Q: What surface does this nanobody cover on its target, a periplasmic protein involved in polysaccharide export?

A: A patch of strands and adjoining loops, mixing hydrophobic side chains with polar and charged ones. All structures and outcomes here are model predictions, untested by experiment.

Q: The target sequence is: MTRIVEDEVPGDGHEWRYYRKRPVVIQAAKVRQRVEVETREGTVVAEPGDYLLIGVEGEVYPCDADIFEKTYDRVVRS

The starting nanobody is: QVQLQESGGGLVQAGGSLRLSCAASGILLSENLLAWYRQTPGKQRERIAIITKRDTTIYVDSVKGRFTISRDDAKNTMYLQMNSLIPEDTAVYYCNLDRLEGDDAEEFWGRGTQVTVSS

Predicted complex (target, then binder):
């Protein structure tokens, strides 16, 4: 059977699909002063009041306080 | 069983150096988030250095440039190289490992090793 490929793939020729991200536990700290962290991919900066996150694969990245507080719950035990 | 064992603590003169080791059994250091903490009497335990599984390191300001966290995956051992020591570095130093698996987290601690810096 020949699959008909439509030119209506939205926007750019990619096949866009919906995914649900699996839940993970990360570590994060609200920073009180500007923090700069050197990584292989460059310097990561967290501004005062925002969060610095450490992901499950060891990635380090910042997150705005508003976004973090709307999207994360504290996990209280190890 | 998971065990973390610190070694290398002791008495050292101000300006001197020490290297702390944390040997692990029952768990791979390379797969986990690793840290050194220290604690002085009457104060809360402080996380002073972190190394991620991507080898990104993070230090508190009081030790930046003087302390270096590292690991040797072949020996399953983490290190803290402590240079230019000052009396304020006197504390019990703890090895810490956080295992993050999906939506679960578990932490492990060593028993601690005393570092004393004399003036």
């Amino acid at each position: 059977m020949t699959r008909i490929v439509e030119d209506e793939v939205p926007g750019d020729g990619h096949e866009w699909r919906y995914y649900r991200k699996r839940p993970v536990v990360i570590q994060a700290a609200k920073v009180r002063q500007r923090v700069e962290v050197e990584t292989r991919e460059g310097t990561v900066v967290a501004e005062p009041g925002d969060y610095l996150l450490i992901g499950v694969e060891g990635e380090v990245y910042p997150c705005d306080a508003d976004i973090f507080e709307k999207t994360y719950d504290r996990v209280v035990r190890s | 069983q998971v065990q973390l064992q610190e070694s290398g603590g002791g008495l050292v003169q101000a300006g001197g150096s020490l290297r702390l080791s944390c040997a692990a059994s029952g768990i791979l250091l390379s797969e986990n988030l690793l840290a050194w903490y220290r604690q002085t009497p009457g104060k809360q335990r402080e996380r002073i250095a972190i190394i991620t599984k991507r080898d990104t390191t993070i230090y508190v300001d009081s030790v930046k440039g003087r302390f270096t966290i590292s690991r040797d995956d072949a020996k399953n051992t983490m290190y803290l190289q402590m240079n230019s020591l000052i009396p304020e570095d006197t504390a019990v130093y703890y090895c810490n490992l956080d295992r993050l698996e999906g939506d679960d987290a578990e932490e492990f601690w060593g028993r601690g090793t005393q570092v004393t810096v004399s003036s």

How do they meet?

A: Mainly through the binder's CDR2, around target Glu57 to Val60, and CDR3, along target Pro23 to Gln27. Numbering is sequential along each chain, not an antibody scheme. Each step swaps residues in the incumbent, the best binder so far.

Q: With arginine 54 to alanine and alanine 105 to valine, does it still hold on as well?

A: Yes, about as well, by prediction. Ala54 keeps contact with target Gly58 but loses Glu57 and Glu59, while Val105 adds a backbone hydrogen bond to target Arg77. Loss and gain may cancel. Neither swap is kept.

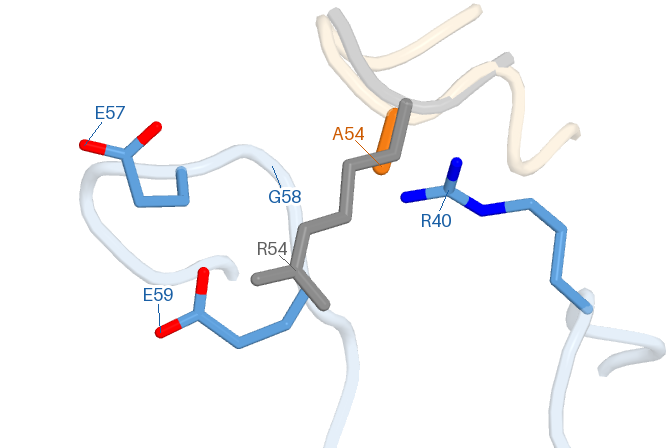
Arginine 54 (old, gray) to alanine (new, orange), with target Arg40 and Glu57 to Glu59 (blue). Dashes in these pictures mark polar contacts in a single prediction; only those that persist from model to model count as bonds in the text.

Q: What is the effect of leucine 100 to asparagine?

A: Neutral, in the model. Leu100 only grazes target Val25, Ile26 and Val56, so there is probably little packing to lose, and asparagine hydrogen-bonds to the Val25 backbone. Leucine stays.

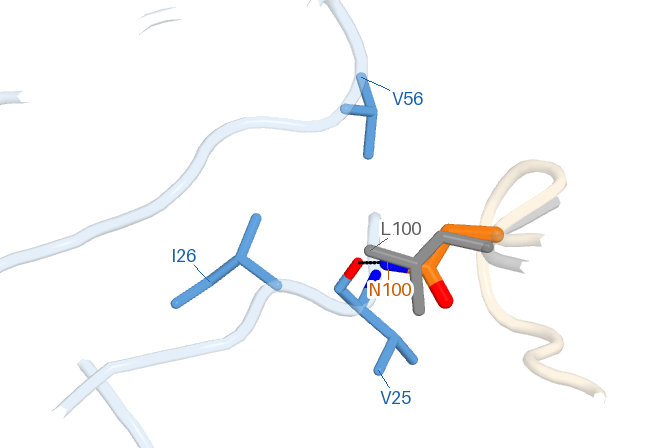
Leucine 100 to asparagine, with target Val25, Ile26 and Val56.

Q: Is binding worse with arginine 54 to leucine and alanine 105 to isoleucine?

A: No, it is predicted to be better, and both are kept. Leu54 still lies against target Glu57 to Glu59, trading a hydrogen bond to Glu57 for a backbone one to Arg40. Ile105 reaches beyond target Val25 to Val75 and Arg77, plausibly covering hydrophobic surface that alanine cannot. This step does not separate their contributions.

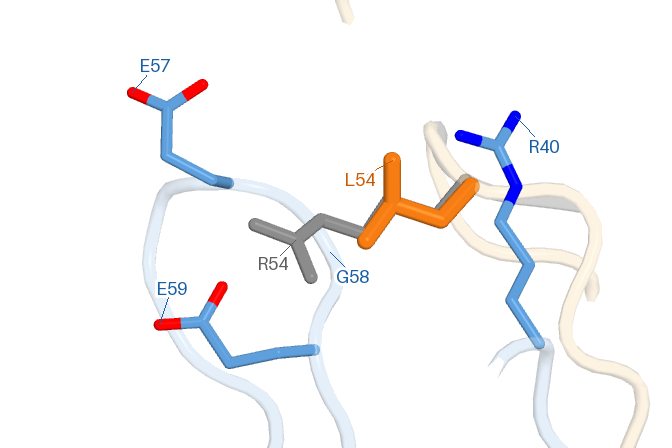
Arginine 54 to leucine, with target Arg40 and Glu57 to Glu59.

Q: Does it hold as well with isoleucine 58 to phenylalanine and isoleucine 105 to leucine?

A: No, the predicted hold is weaker, so both are dropped. Phe58 adds contacts with target Leu52 and Ile54, but binder Leu33 and Ile50 lose theirs with that isoleucine. Leu105 merely brushes the patch Ile105 covers. Either the ring's bulk or leucine's different branching could be responsible.

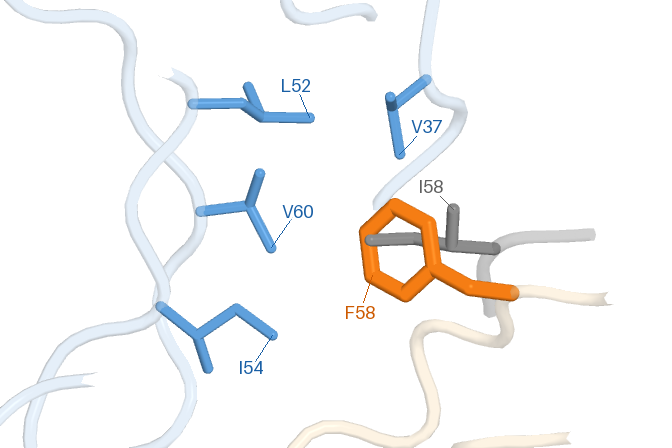
Isoleucine 58 to phenylalanine, with target Val37, Leu52, Ile54 and Val60.

Q: What is the effect of threonine 56 to isoleucine?

A: Positive, as computed, and it joins the incumbent. Threonine rests on target Val60 alone, whereas isoleucine also reaches Thr39 and Glu59. A larger, nonpolar side chain seems to cover these strands better.

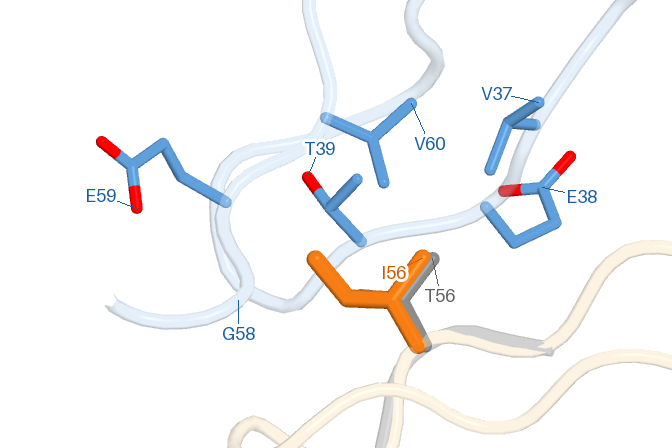
Threonine 56 to isoleucine, with target Thr39, Glu59 and Val60.

Q: Is binding worse with lysine 53 to aspartate and leucine 54 to alanine?

A: Yes, far worse in the prediction, which finds no reliable bound arrangement. Lys53 forms a salt bridge with target Glu57, which aspartate would likely repel, and alanine offers less packing surface than Leu54. The incumbent stands.

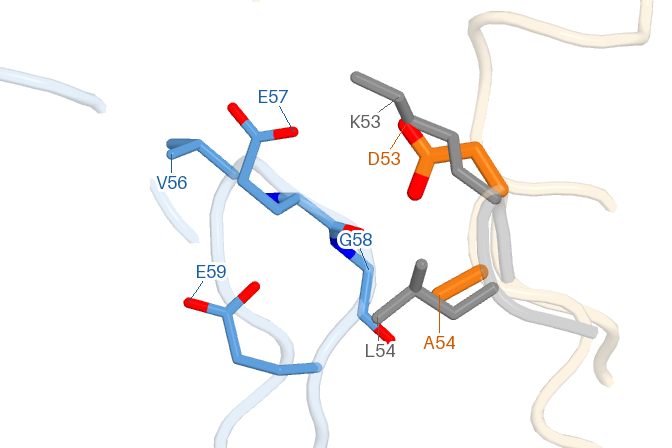
Lysine 53 to aspartate and leucine 54 to alanine, with target Val56 to Glu59.

Q: Does the hold survive threonine 52 to glutamate with leucine 100 to tyrosine?

A: No, it is expected to weaken greatly, and neither is kept. Thr52 hydrogen-bonds to the backbone of target Gly58, and Leu100 now leans on target Ile26. The variant cannot be placed confidently, so crowding by either larger residue, or repulsion from the target's nearby glutamates, is conjecture.

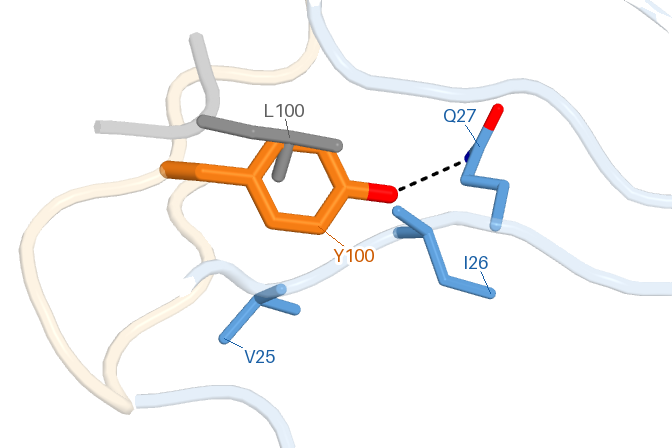
Leucine 100 to tyrosine, with target Val25, Ile26 and Gln27.

Q: What is the effect of lysine 53 to glutamate alone?

A: Strongly negative in the model, with no trustworthy complex. Lysine pairs with target Glu57 and hydrogen-bonds to the backbone of target Val56. Reversing its charge presumably turns attraction into repulsion. Lysine remains.

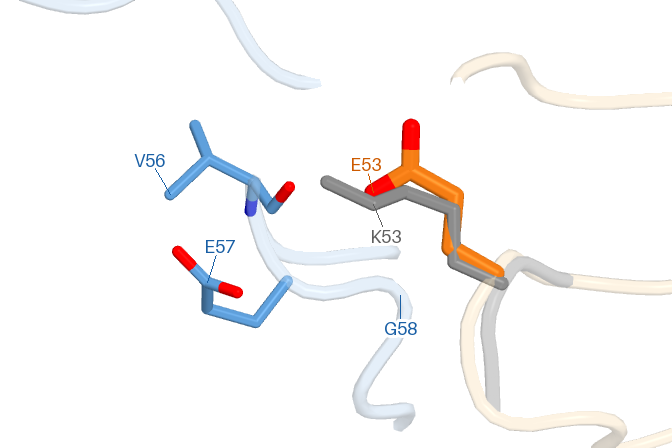
Lysine 53 to glutamate, with target Val56, Glu57 and Gly58.

Q: Is binding worse with leucine 33 to isoleucine and aspartate 103 to isoleucine?

A: No, predicted binding improves, and both carry forward. Ile33 keeps leucine's contacts with target Gln27 and Ile54. Asp103 only skims target Val25, while Ile103 settles on target Pro23, a natural partner for a nonpolar side chain. Binder Thr52 and Ile58 also gain packing. Neither swap can claim the gain alone.

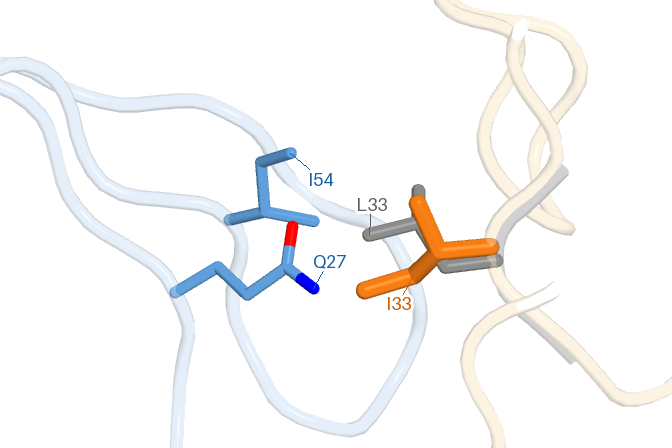
Leucine 33 to isoleucine, with target Gln27 and Ile54.

Q: Does it hold as well with leucine 100 to arginine?

A: No, far less well, by prediction. Arginine retains contact with target Val25 and Ile26 and adds hydrogen bonds to the target's backbone, but binder Ile33, Thr52 and Ile58 each lose some packing. A long, charged residue on this hydrophobic spot may cost more than those bonds repay. Leucine stays.

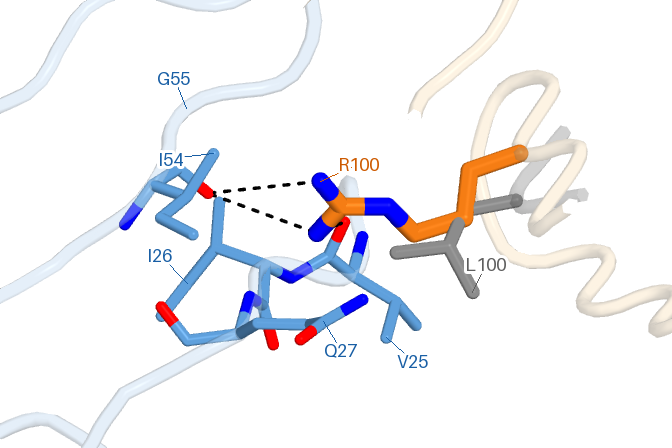
Leucine 100 to arginine, with target Val25 to Gln27, Ile54 and Gly55.

Q: What is the effect of isoleucine 56 to threonine with isoleucine 105 to alanine?

A: Strongly negative, as modelled, so both isoleucines stay. Thr56 gives up target Thr39 and Glu59, and Ala105 gives up target Val25, Val75 and the hydrogen bond to Arg77. Packing thins in both loops at once.

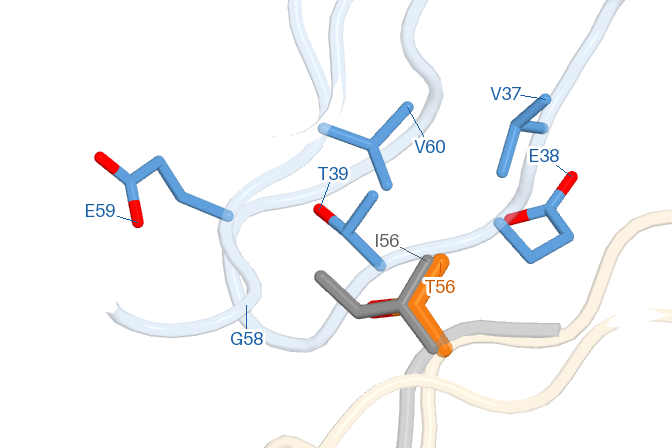
Isoleucine 56 to threonine, with target Thr39, Glu59 and Val60.

Q: Is isoleucine 56 to threonine by itself worse than the incumbent?

A: Yes, it is predicted to be worse and is dropped. Thr56 again reaches only target Val60. The decline is smaller than in the previous step, suggesting that Ile105 makes its own contribution.

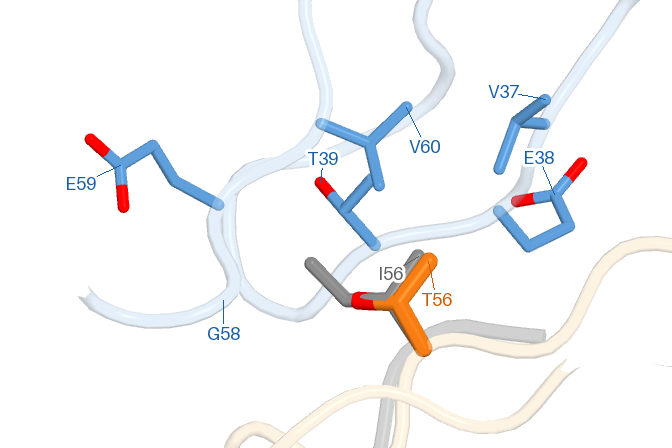
Isoleucine 56 to threonine, with target Val37 to Thr39 and Gly58 to Val60.

Q: Does it hold as well when isoleucine 56 to threonine accompanies glycine 102 to glutamate?

A: No, the computed hold is far weaker, with no dependable binding position. Gly102 makes a backbone-to-backbone hydrogen bond with target Val25. Since Thr56 alone costs less, glutamate probably adds harm by disturbing that close approach. Neither is kept.

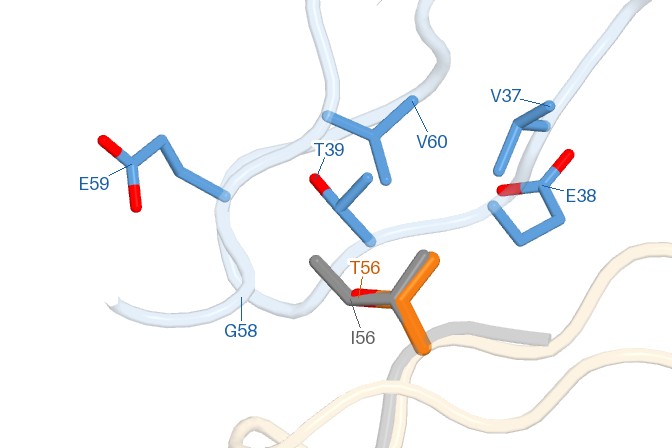
Isoleucine 56 to threonine, beside target Thr39, Glu59 and Val60.

Q: What is the effect of glutamate 107 to tyrosine?

A: Negative, by prediction. Tyrosine lies against target Arg77 but cannot replace glutamate's salt bridge, and binder Ile105 loses its packing on that arginine. Opposite charge appears more useful here than a ring, and glutamate stays.

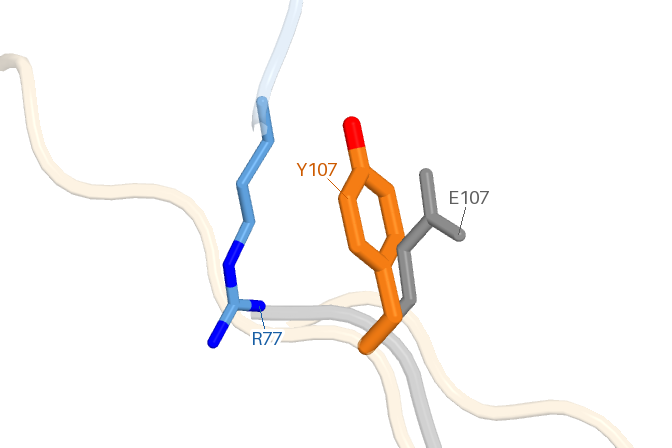
Glutamate 107 to tyrosine, with target Arg77.

Q: Is binding worse with isoleucine 50 to threonine?

A: No, it is computed to be better, making this the incumbent. Both residues scarcely reach target Ile54, and binder Ile105 loses its backbone hydrogen bond to target Arg77. The contacts do not explain the gain.

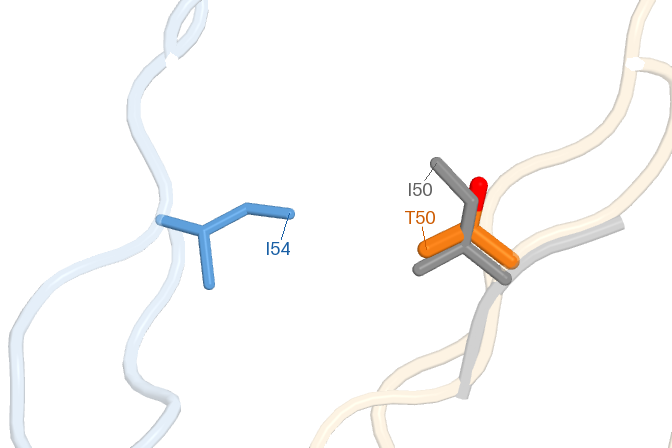
Isoleucine 50 to threonine, with target Ile54.

Q: Does it still hold as well with isoleucine 103 to valine?

A: Yes, about as well in the model. Valine also rests on target Pro23, so isoleucine's extra carbon seems dispensable. The incumbent is unchanged.

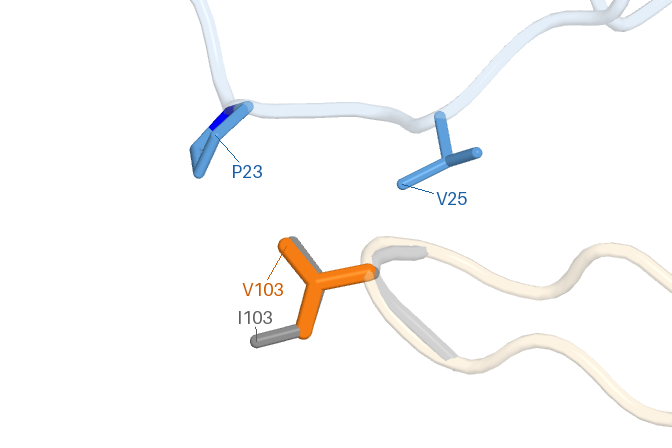
Isoleucine 103 to valine, with target Pro23 and Val25.

Q: What is the effect of glycine 102 to serine?

A: Strongly negative, as predicted, so glycine stays. The backbone hydrogen bond with target Val25 survives, leaving the drop unexplained by contacts. Perhaps the loop needs a conformation or tight fit that only glycine readily allows.

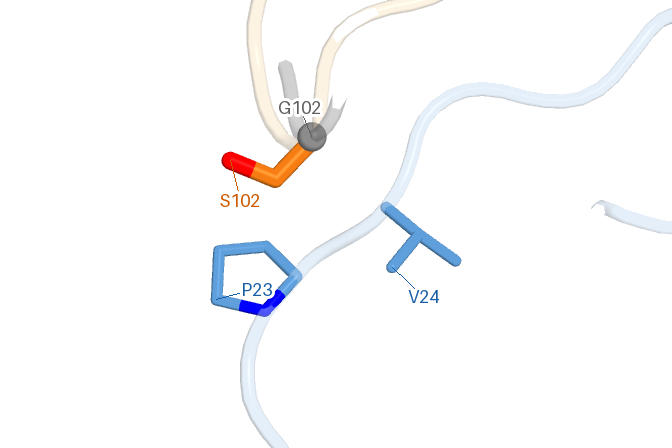
Glycine 102 to serine, with target Pro23 and Val24.

Q: Is binding worse with threonine 50 to lysine?

A: Yes, far worse in the model, which settles on no convincing complex. Thr50 sits at the edge of contact with target Ile54, and lysine may force a long, charged side chain against that hydrophobic surface. Threonine remains.

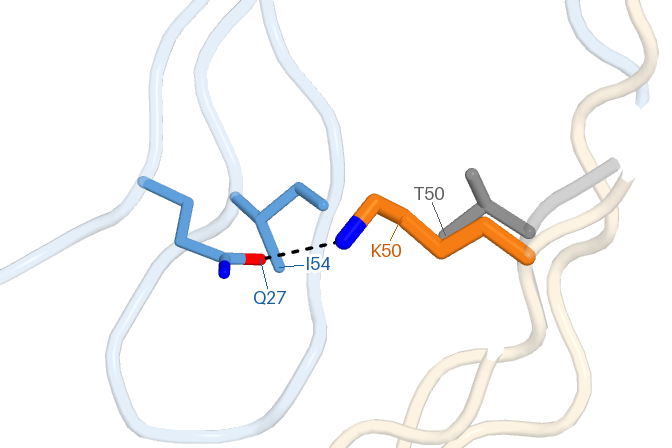
Threonine 50 to lysine, with target Gln27 and Ile54.

Q: Does it hold as well with isoleucine 103 to leucine?

A: Yes, the expected hold is about the same. Leucine keeps target Pro23 and adds Val24 without evident benefit, so the exact shape seems to matter little here. Isoleucine stays.

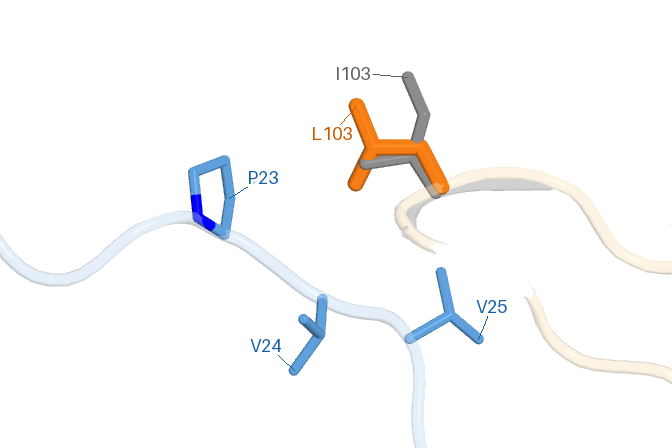
Isoleucine 103 to leucine, with target Pro23, Val24 and Val25.

Q: Which design comes out best overall?

A: The one carrying Ile33, Thr50, Leu54, Ile56, Ile103 and Ile105. It is predicted to bind far better than the starting nanobody, though confidence in its modelled interface is moderate.

Its sequence is: QVQLQESGGGLVQAGGSLRLSCAASGILLSENILAWYRQTPGKQRERIATITKLDITIYVDSVKGRFTISRDDAKNTMYLQMNSLIPEDTAVYYCNLDRLEGIDIEEFWGRGTQVTVSS

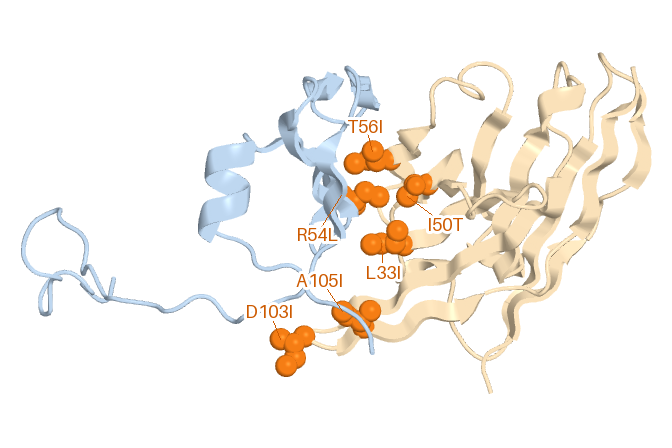
The final complex, target pale blue and binder pale orange, with changed side chains as orange spheres.

Q: What does this target want from a binder?

A: The predictions favor aliphatic packing around a few polar anchors. In CDR2, they favor a positive Lys53 facing target Glu57 and a nonpolar Ile56 across target Thr39, Glu59 and Val60. Binder Thr52, Leu54 and Ile58 complete that surface, while binder Ile33, Arg47 and Asp98 meet target Gln27, though no step isolates any of these.

In CDR3, they favor Gly102 against the backbone of target Val25, Ile105 over target Val25 and Val75, and a negative Glu107 beside target Arg77. At binder position 103, isoleucine, valine and leucine serve about equally on target Pro23.

They argue against an acidic residue at binder position 53, replacing the glycine at 102, shrinking 56 or 105, and giving up the salt bridge at 107. Long, positive side chains at 50 or 100 also fare poorly, even when, as at 100, they bring new hydrogen bonds.